Student: What is the tryptophan near the start of the target doing?

Tutor: It belongs to Spo0A, a sporulation initiation factor from an unclassified Clostridium, and two helices of our 75-residue minibinder gather around it. All structures and outcomes here come from computed predictions, not measurements.

Student: Here are the sequences.

Target: MTPCWYTLLKERIFLDEDNQLTAKIMILLNNLGLSPNLCGYSYLKRAIEMGYWDPTVLYHVTKMVYPDIAREYHTTVASVERAIRHCIDVIWERGNKELYYCILRGVNMEKPTNSSFIASLTESLRFLDKCRQS

Starting binder: DKQEEFYLMVLMINADRMQKLFNNEPTFKKKFKEFMKEKGIDADDFDEAMEKLIKNLDLMKKLIKFLVKALKELQ

Co-folded model of the target and the binder:
């Protein structure tokens, strides 16, 4: 039997009909210490969305994800990559890096690569969705 | 409230892990009980403790801070 406190968490998290994936991504990124006015913020949001709906793109983030984002935002793959890396640097310098590796399923205490960061956040959100359904 | 939603999400993501650590890691269990005592929360078991900790935003924030510290120390 599921503990009462767990059931209360589920009810409070899913209070609204469709607490949208995008809103949850933004909540996580904001609390990691990122500002929405960073170019990489939007790119991360899209990358995580893409990986959430199609996990196979996470095997080839640089080939399967960045080109689509670059096209969408009228920029280059190189610029997308650098902007995302800058966001991770911001988190490690001034943000809540400990939240990432301790709480958001980071695999270790080192600064992640772009793909590892995207995968970890995507996995956390997919895990949350599993909890919703159980 | 977006801030409250964040802490609820993080707790849900880590619920299984916290339960397993409390049951299987004596160091974590000891630290968790010390944390409860520091916050004046009287509880007989993990589930009762969690029910009390999720009652308000301030306690959830302190629980997340405790969890980050405890996990960092356990590696």
């Amino acid at each position: 039997m599921t503990p009462c406190w767990y059931t209360l968490l589920k009810e409070r998290i899913f209070l609204d009909e469709d607490n949208q994936l995008t809103a949850k991504i933004m909540i996580l990124l904001n609390n990691l210490g990122l500002s929405p006015n960073l170019c990489g913020y939007s790119y991360l949001k899209r990358a995580i969305e893409m990986g959430y709906w199609d996990p196979t793109v996470l095997y080839h983030v640089t080939k399967m994800v960045y080109p689509d984002i670059a096209r969408e935002y009228h920029t280059t793959v190189a610029s997308v990559e650098r902007a995302i890396r800058h966001c991770i640097d911001v988190i490690w310098e001034r943000g809540n890096k400990e939240l990432y590796y301790c709480i958001l399923r980071g695999v270790n205490m080192e600064k992640p690569t772009n793909s590892s960061f995207i995968a970890s956040l995507t996995e956390s959100l997919r895990f949350l969705d599993k909890c919703r359904q159980s | 409230d977006k801030q409250e939603e964040f802490y609820l999400m993080v707790l849900m993501i880590n619920a299984d892990r916290m339960q397993k650590l409390f049951n299987n890691e004596p160091t974590f269990k000891k630290k968790f009980k010390e944390f409860m005592k520091e916050k004046g929360i009287d509880a007989d078991d993990f589930d009762e403790a969690m029910e009390k900790l999720i009652k308000n935003l301030d306690l959830m924030k302190k629980l997340i801070k405790f969890l980050v510290k405890a996990l960092k120390e356990l590696q």

What happens with the binder replacement M9F? The methionine lies in helix 1, against target K24, I27, L28 and L128.

Tutor: It underperforms the starting design in silico by a wide margin. The ring keeps target L28 and L128 and reaches S124, but loses K24 and I27. A flexible chain probably fits here better than a rigid ring.

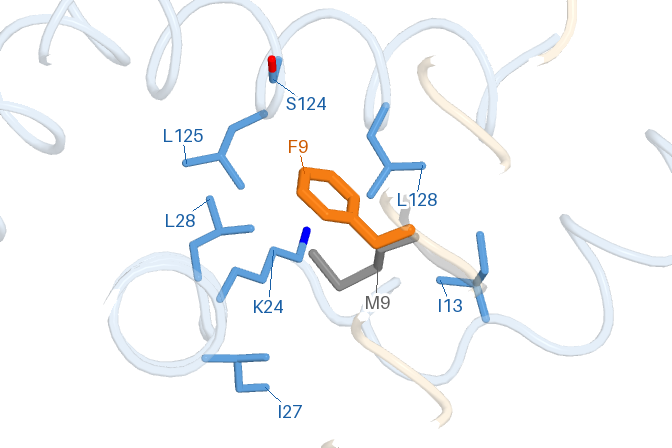
M9F near target K24, I27, L28 and L128, with the old side chain gray, the new one orange and target residues blue. Dashes in these pictures mark polar contacts in a single prediction; the discussion ignores those that don't recur across predictions.

Student: Binder R17, in the same helix, hydrogen-bonds to the backbone of target C102. What about R17E?

Tutor: The candidate comes out level with the start and is not kept. Glutamate makes no lasting target contact, so that bond seems dispensable.

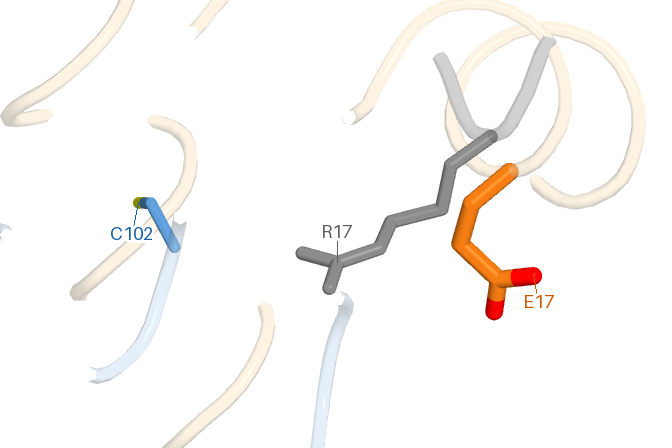
R17E beside target C102.

Student: And R17M, giving up the same bond for an uncharged chain?

Tutor: Level again, so arginine stays. Methionine also finds no stable partner, suggesting that this position contributes little.

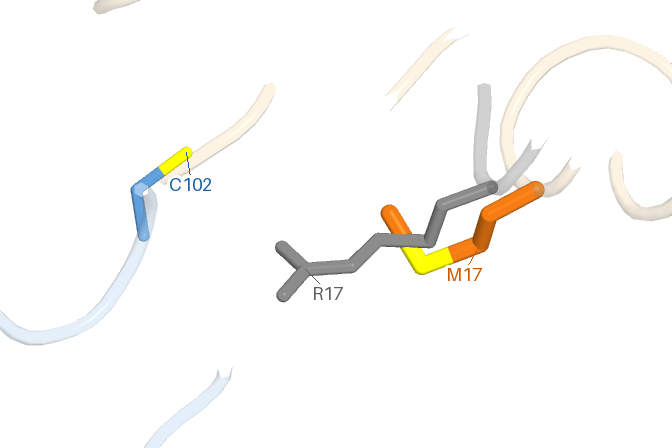
R17M beside target C102.

Student: Binder M12 nestles among target Y6, L9, K10, I13, L128 and C131. How does M12H fare?

Tutor: It underperforms in silico. Histidine retains only L9, L128 and C131 of those partners. A polar ring likely fills this mostly hydrophobic pocket less well.

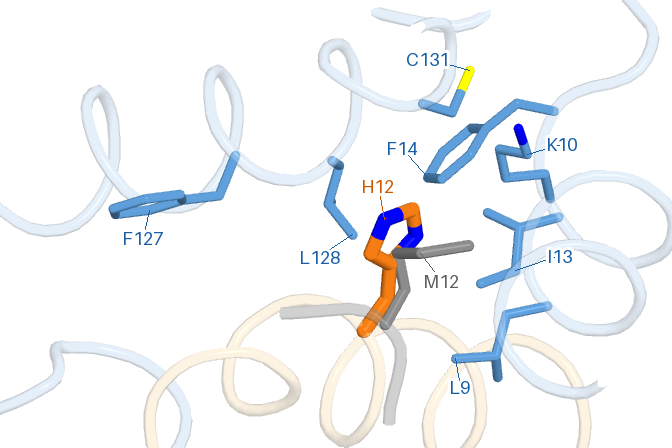
M12H among target L9, K10, I13, L128 and C131.

Student: What about N14Q/I54V? Binder N14 bonds to the backbone of target I103, while I54, in helix 3, contacts target W5, L9 and the backbone of R12.

Tutor: The pair outperforms the start in silico and becomes the running best. Glutamine hydrogen-bonds to the backbone of target C102 and L104, and valine still rests on W5 and L9. The longer amide may reach the backbone more comfortably, but neither replacement can be credited alone.

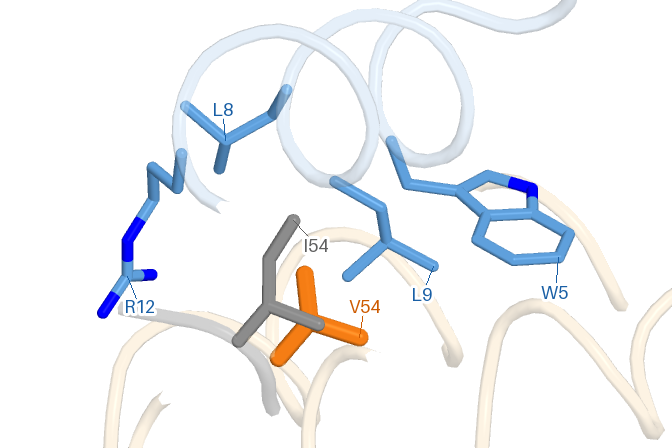
I54V with target W5, L8, L9 and R12.

Student: Binder L8 leans on target L9, R12 and I13. What does L8S do?

Tutor: This candidate outperforms the running best in silico and takes its place. Serine still touches target R12 and I13, and adds a hydrogen bond to R12. A small hydroxyl plausibly suits that charged neighbor better than leucine does.

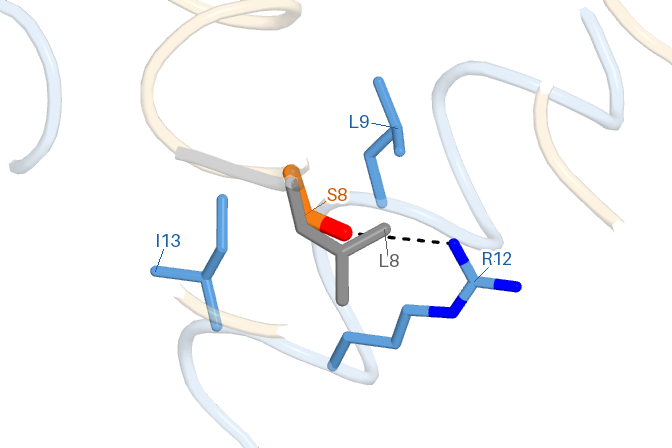
L8S with target L9, R12 and I13.

Student: Back to binder M12, in its pocket between target Y6 and L128. What about M12E?

Tutor: In silico, it underperforms the running best. Glutamate forms a salt bridge with target R132 but loses L9, I13 and C131. As with histidine, polarity seems a poor trade for hydrophobic packing.

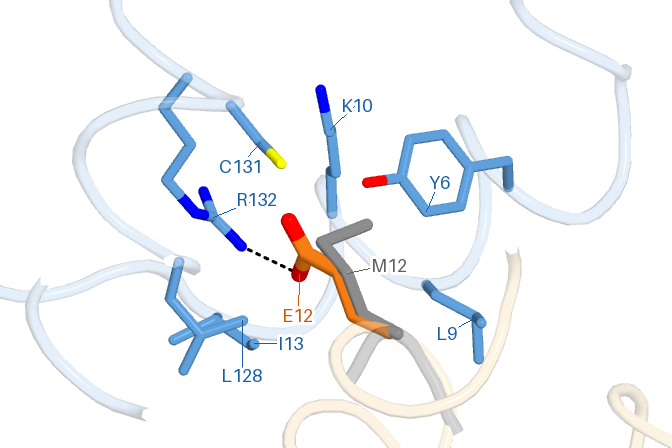
M12E with target Y6, L9, K10, I13, L128, C131 and R132.

Student: Binder V10 now sits against target C102. And V10A?

Tutor: It outperforms the running best in silico and is carried forward. Alanine keeps that contact, while binder R17 and Q75 gain bonds to the backbone of target G106 and V107. Less bulk may let the binder settle against that loop.

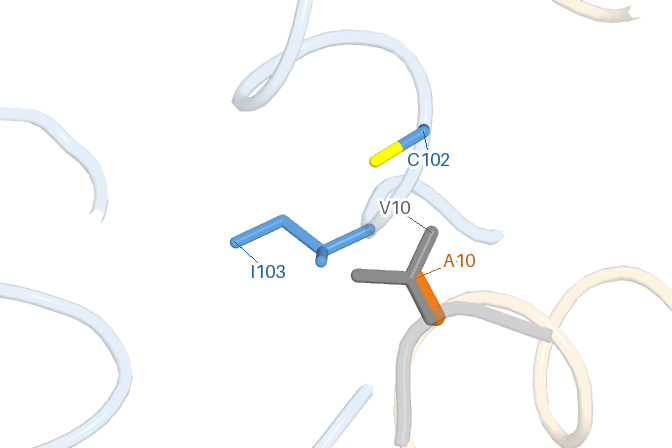
V10A near target C102 and I103.

Student: How about Q3E/I13R? Binder Q3 only grazes target N31, and binder I13 rests on target I103 and L128.

Tutor: Together they underperform in silico. Glutamate has no lasting partner. Arginine hydrogen-bonds to target S124 and the backbone of R105, but brings its charge near R105's own. Repulsion is possible, though this pair cannot separate the two effects.

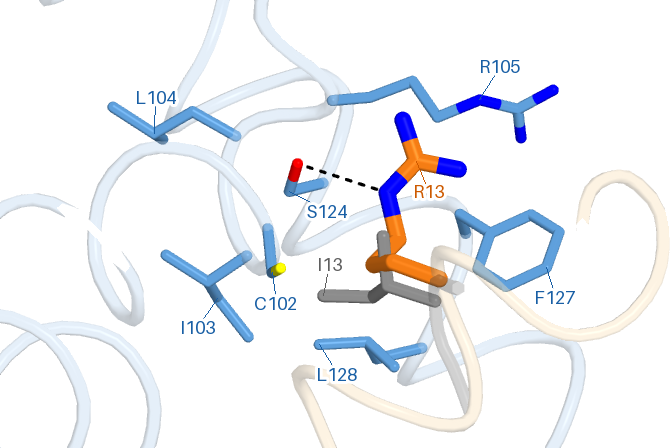
I13R with target I103, R105, S124, F127 and L128.

Student: What if M9F/I13R are combined? Binder M9 touches target I13, K24, I27, L28 and L128, and binder I13 still touches target I103 and L128.

Tutor: That candidate underperforms heavily in silico. Phenylalanine leaves target K24, I27 and L28 and shifts toward S124 and F127, while arginine forms a salt bridge with E123. The ring probably fits poorly again, though both replacements may contribute.

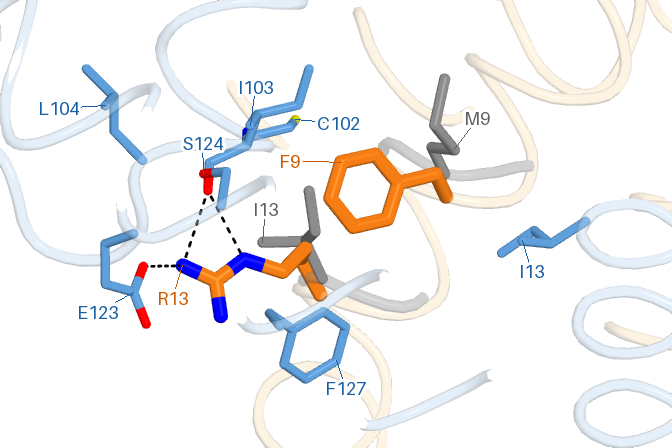
M9F/I13R with target I13, I103, E123, S124 and F127.

Student: Next is E5P/F6W. Binder E5 touches target I13 and I27 and forms a salt bridge with K24. Binder F6 contacts target I27, L28, N31, L99, C102 and I103.

Tutor: The running best stays, as this pair underperforms in silico. Proline lies against target D16 and L128, without the salt bridge, and tryptophan moves toward S124, L125 and L128. Helix 1 appears to shift, which either proline's rigid backbone or the larger ring could cause.

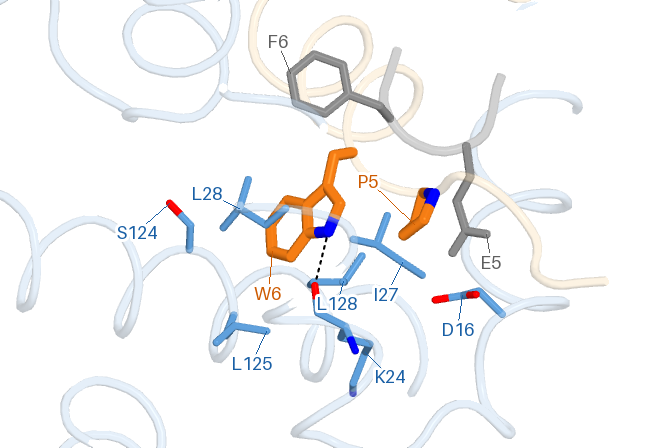
E5P/F6W with target D16, K24, I27, L28, S124, L125 and L128.

Student: And E51R/K72E? Binder E51 brushes target C4 and W5. Binder K72, in helix 4, forms a salt bridge with target E98 and touches Y101 and M109.

Tutor: It roughly matches the running best and is not adopted. Arginine touches target C4, and glutamate keeps only M109. The salt bridge may matter little, unless the two effects cancel.

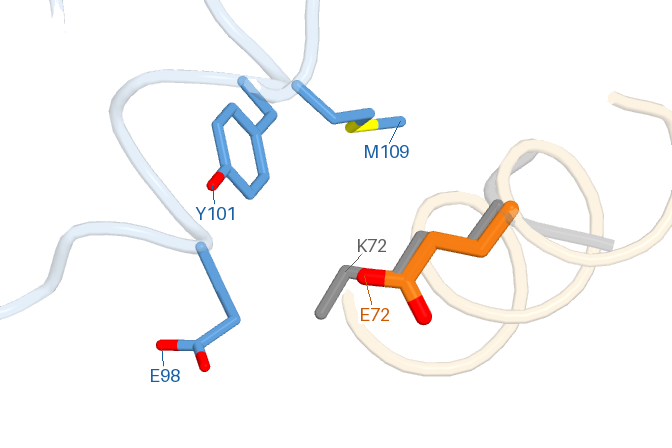
K72E with target E98, Y101 and M109.

Student: What about Q3E alone, where the binder glutamine skims target N31?

Tutor: There is no real difference, so glutamine stays. Glutamate skims N31 too, as one might expect at the rim of an interface.

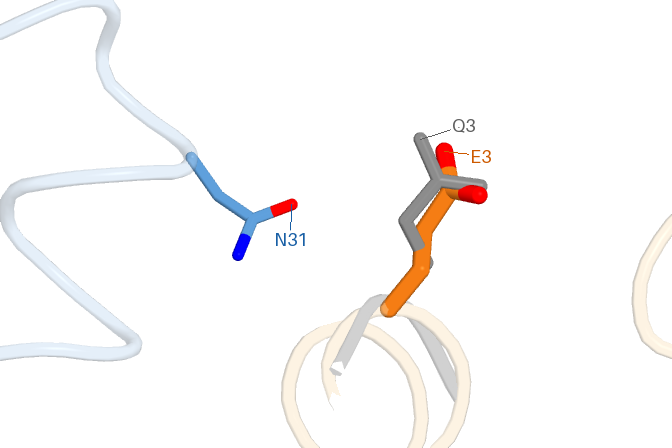
Q3E near target N31.

Student: And F6W alone, where the binder phenylalanine spans the patch from target I27 to I103?

Tutor: It underperforms sharply in silico. Of the old partners, tryptophan holds only target N31 and L99, and binder S8 loses its bond to target R12. The ring seems too large to sit as phenylalanine does. The contacts do not explain why the loss is milder alongside E5P.

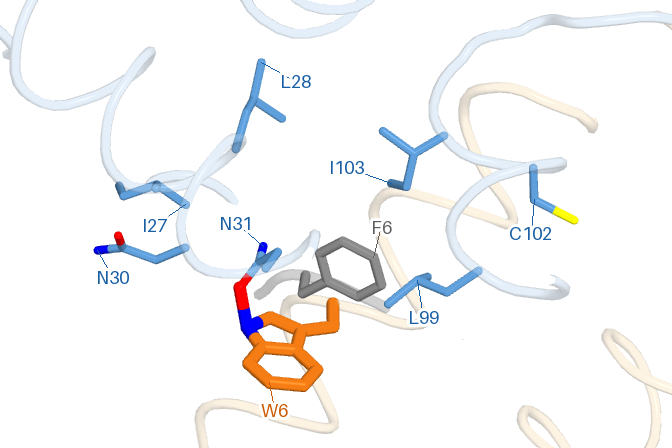
F6W with target I27, L28, N31, L99, C102 and I103.

Student: How does M12S/D47W do? Binder M12 fills its pocket, while binder D47, in helix 3, touches target P3 and hydrogen-bonds to W5.

Tutor: In silico it underperforms by a long way. Serine reaches only target Y6, and the new tryptophan hardly meets W5. An emptied pocket and a lost hydrogen bond could both be responsible.

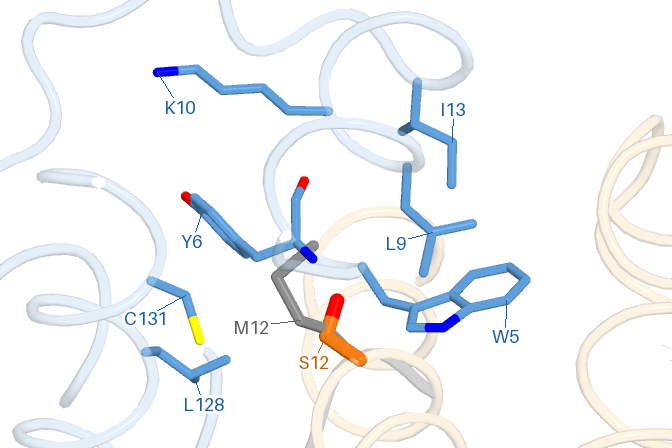
M12S with target W5, Y6, L9, K10, I13, L128 and C131.

Student: What about I13R alone, replacing the binder isoleucine that lies on target I103 and L128?

Tutor: It underperforms in silico, much as Q3E/I13R does, which points to arginine as the cause there. It again bonds to target S124 and approaches R105, while binder E5 and F6 lose target I27. A long, charged chain probably unsettles the helix's packing.

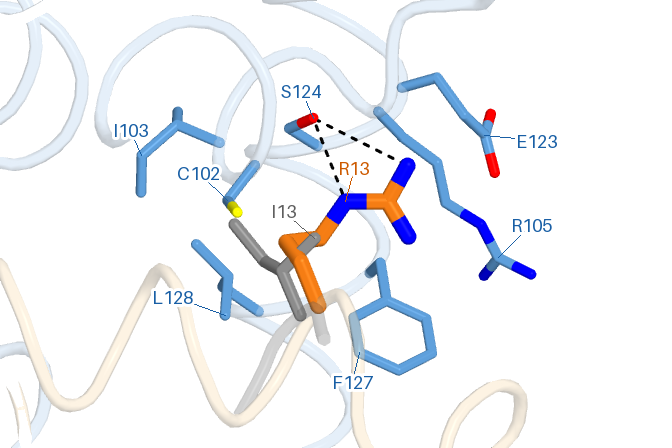
I13R with target I103, R105, S124, F127 and L128.

Student: Which design is best overall?

Tutor: The one carrying L8S/V10A/N14Q/I54V. It far outperforms the start in silico, with a confidently predicted interface, though whether it really binds is unknown.

Final binder: DKQEEFYSMALMIQADRMQKLFNNEPTFKKKFKEFMKEKGIDADDFDEAMEKLVKNLDLMKKLIKFLVKALKELQ

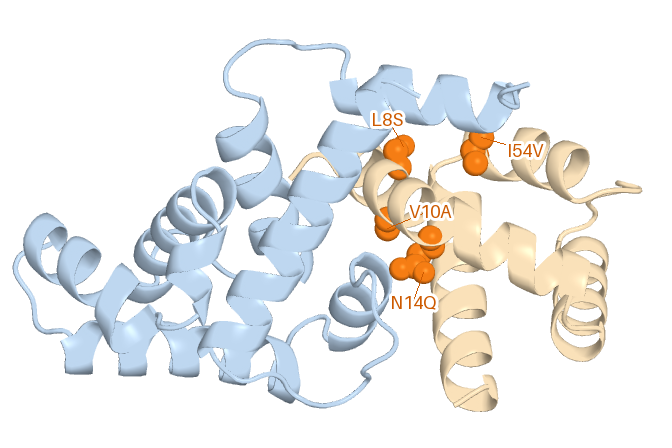
The final complex, with the target pale blue, the binder pale orange and side chains that differ from the start as orange spheres.

Student: So what does this target want from a binder?

Tutor: The predictions favor a hydrophobic face on helix 1. That means binder F6 against target I27, L28 and L99, flexible methionines at 9 and 12 flanking target L128, and isoleucine at 13 against target I103. Beside these, they favor small residues: serine at 8 to bond with target R12, and alanine at 10 against target C102.

Glutamine at 14, bonding to the target backbone, and valine at 54 are favored as a pair. Binder F46, D47, M50 and V54 surround target W5, though none is varied alone. Positions 3 and 17 look tolerant, as do 51 and 72 when changed together. The predictions argue against tryptophan at 6, phenylalanine at 9, polar residues at 12 and arginine at 13, even where these offer a new hydrogen bond or salt bridge.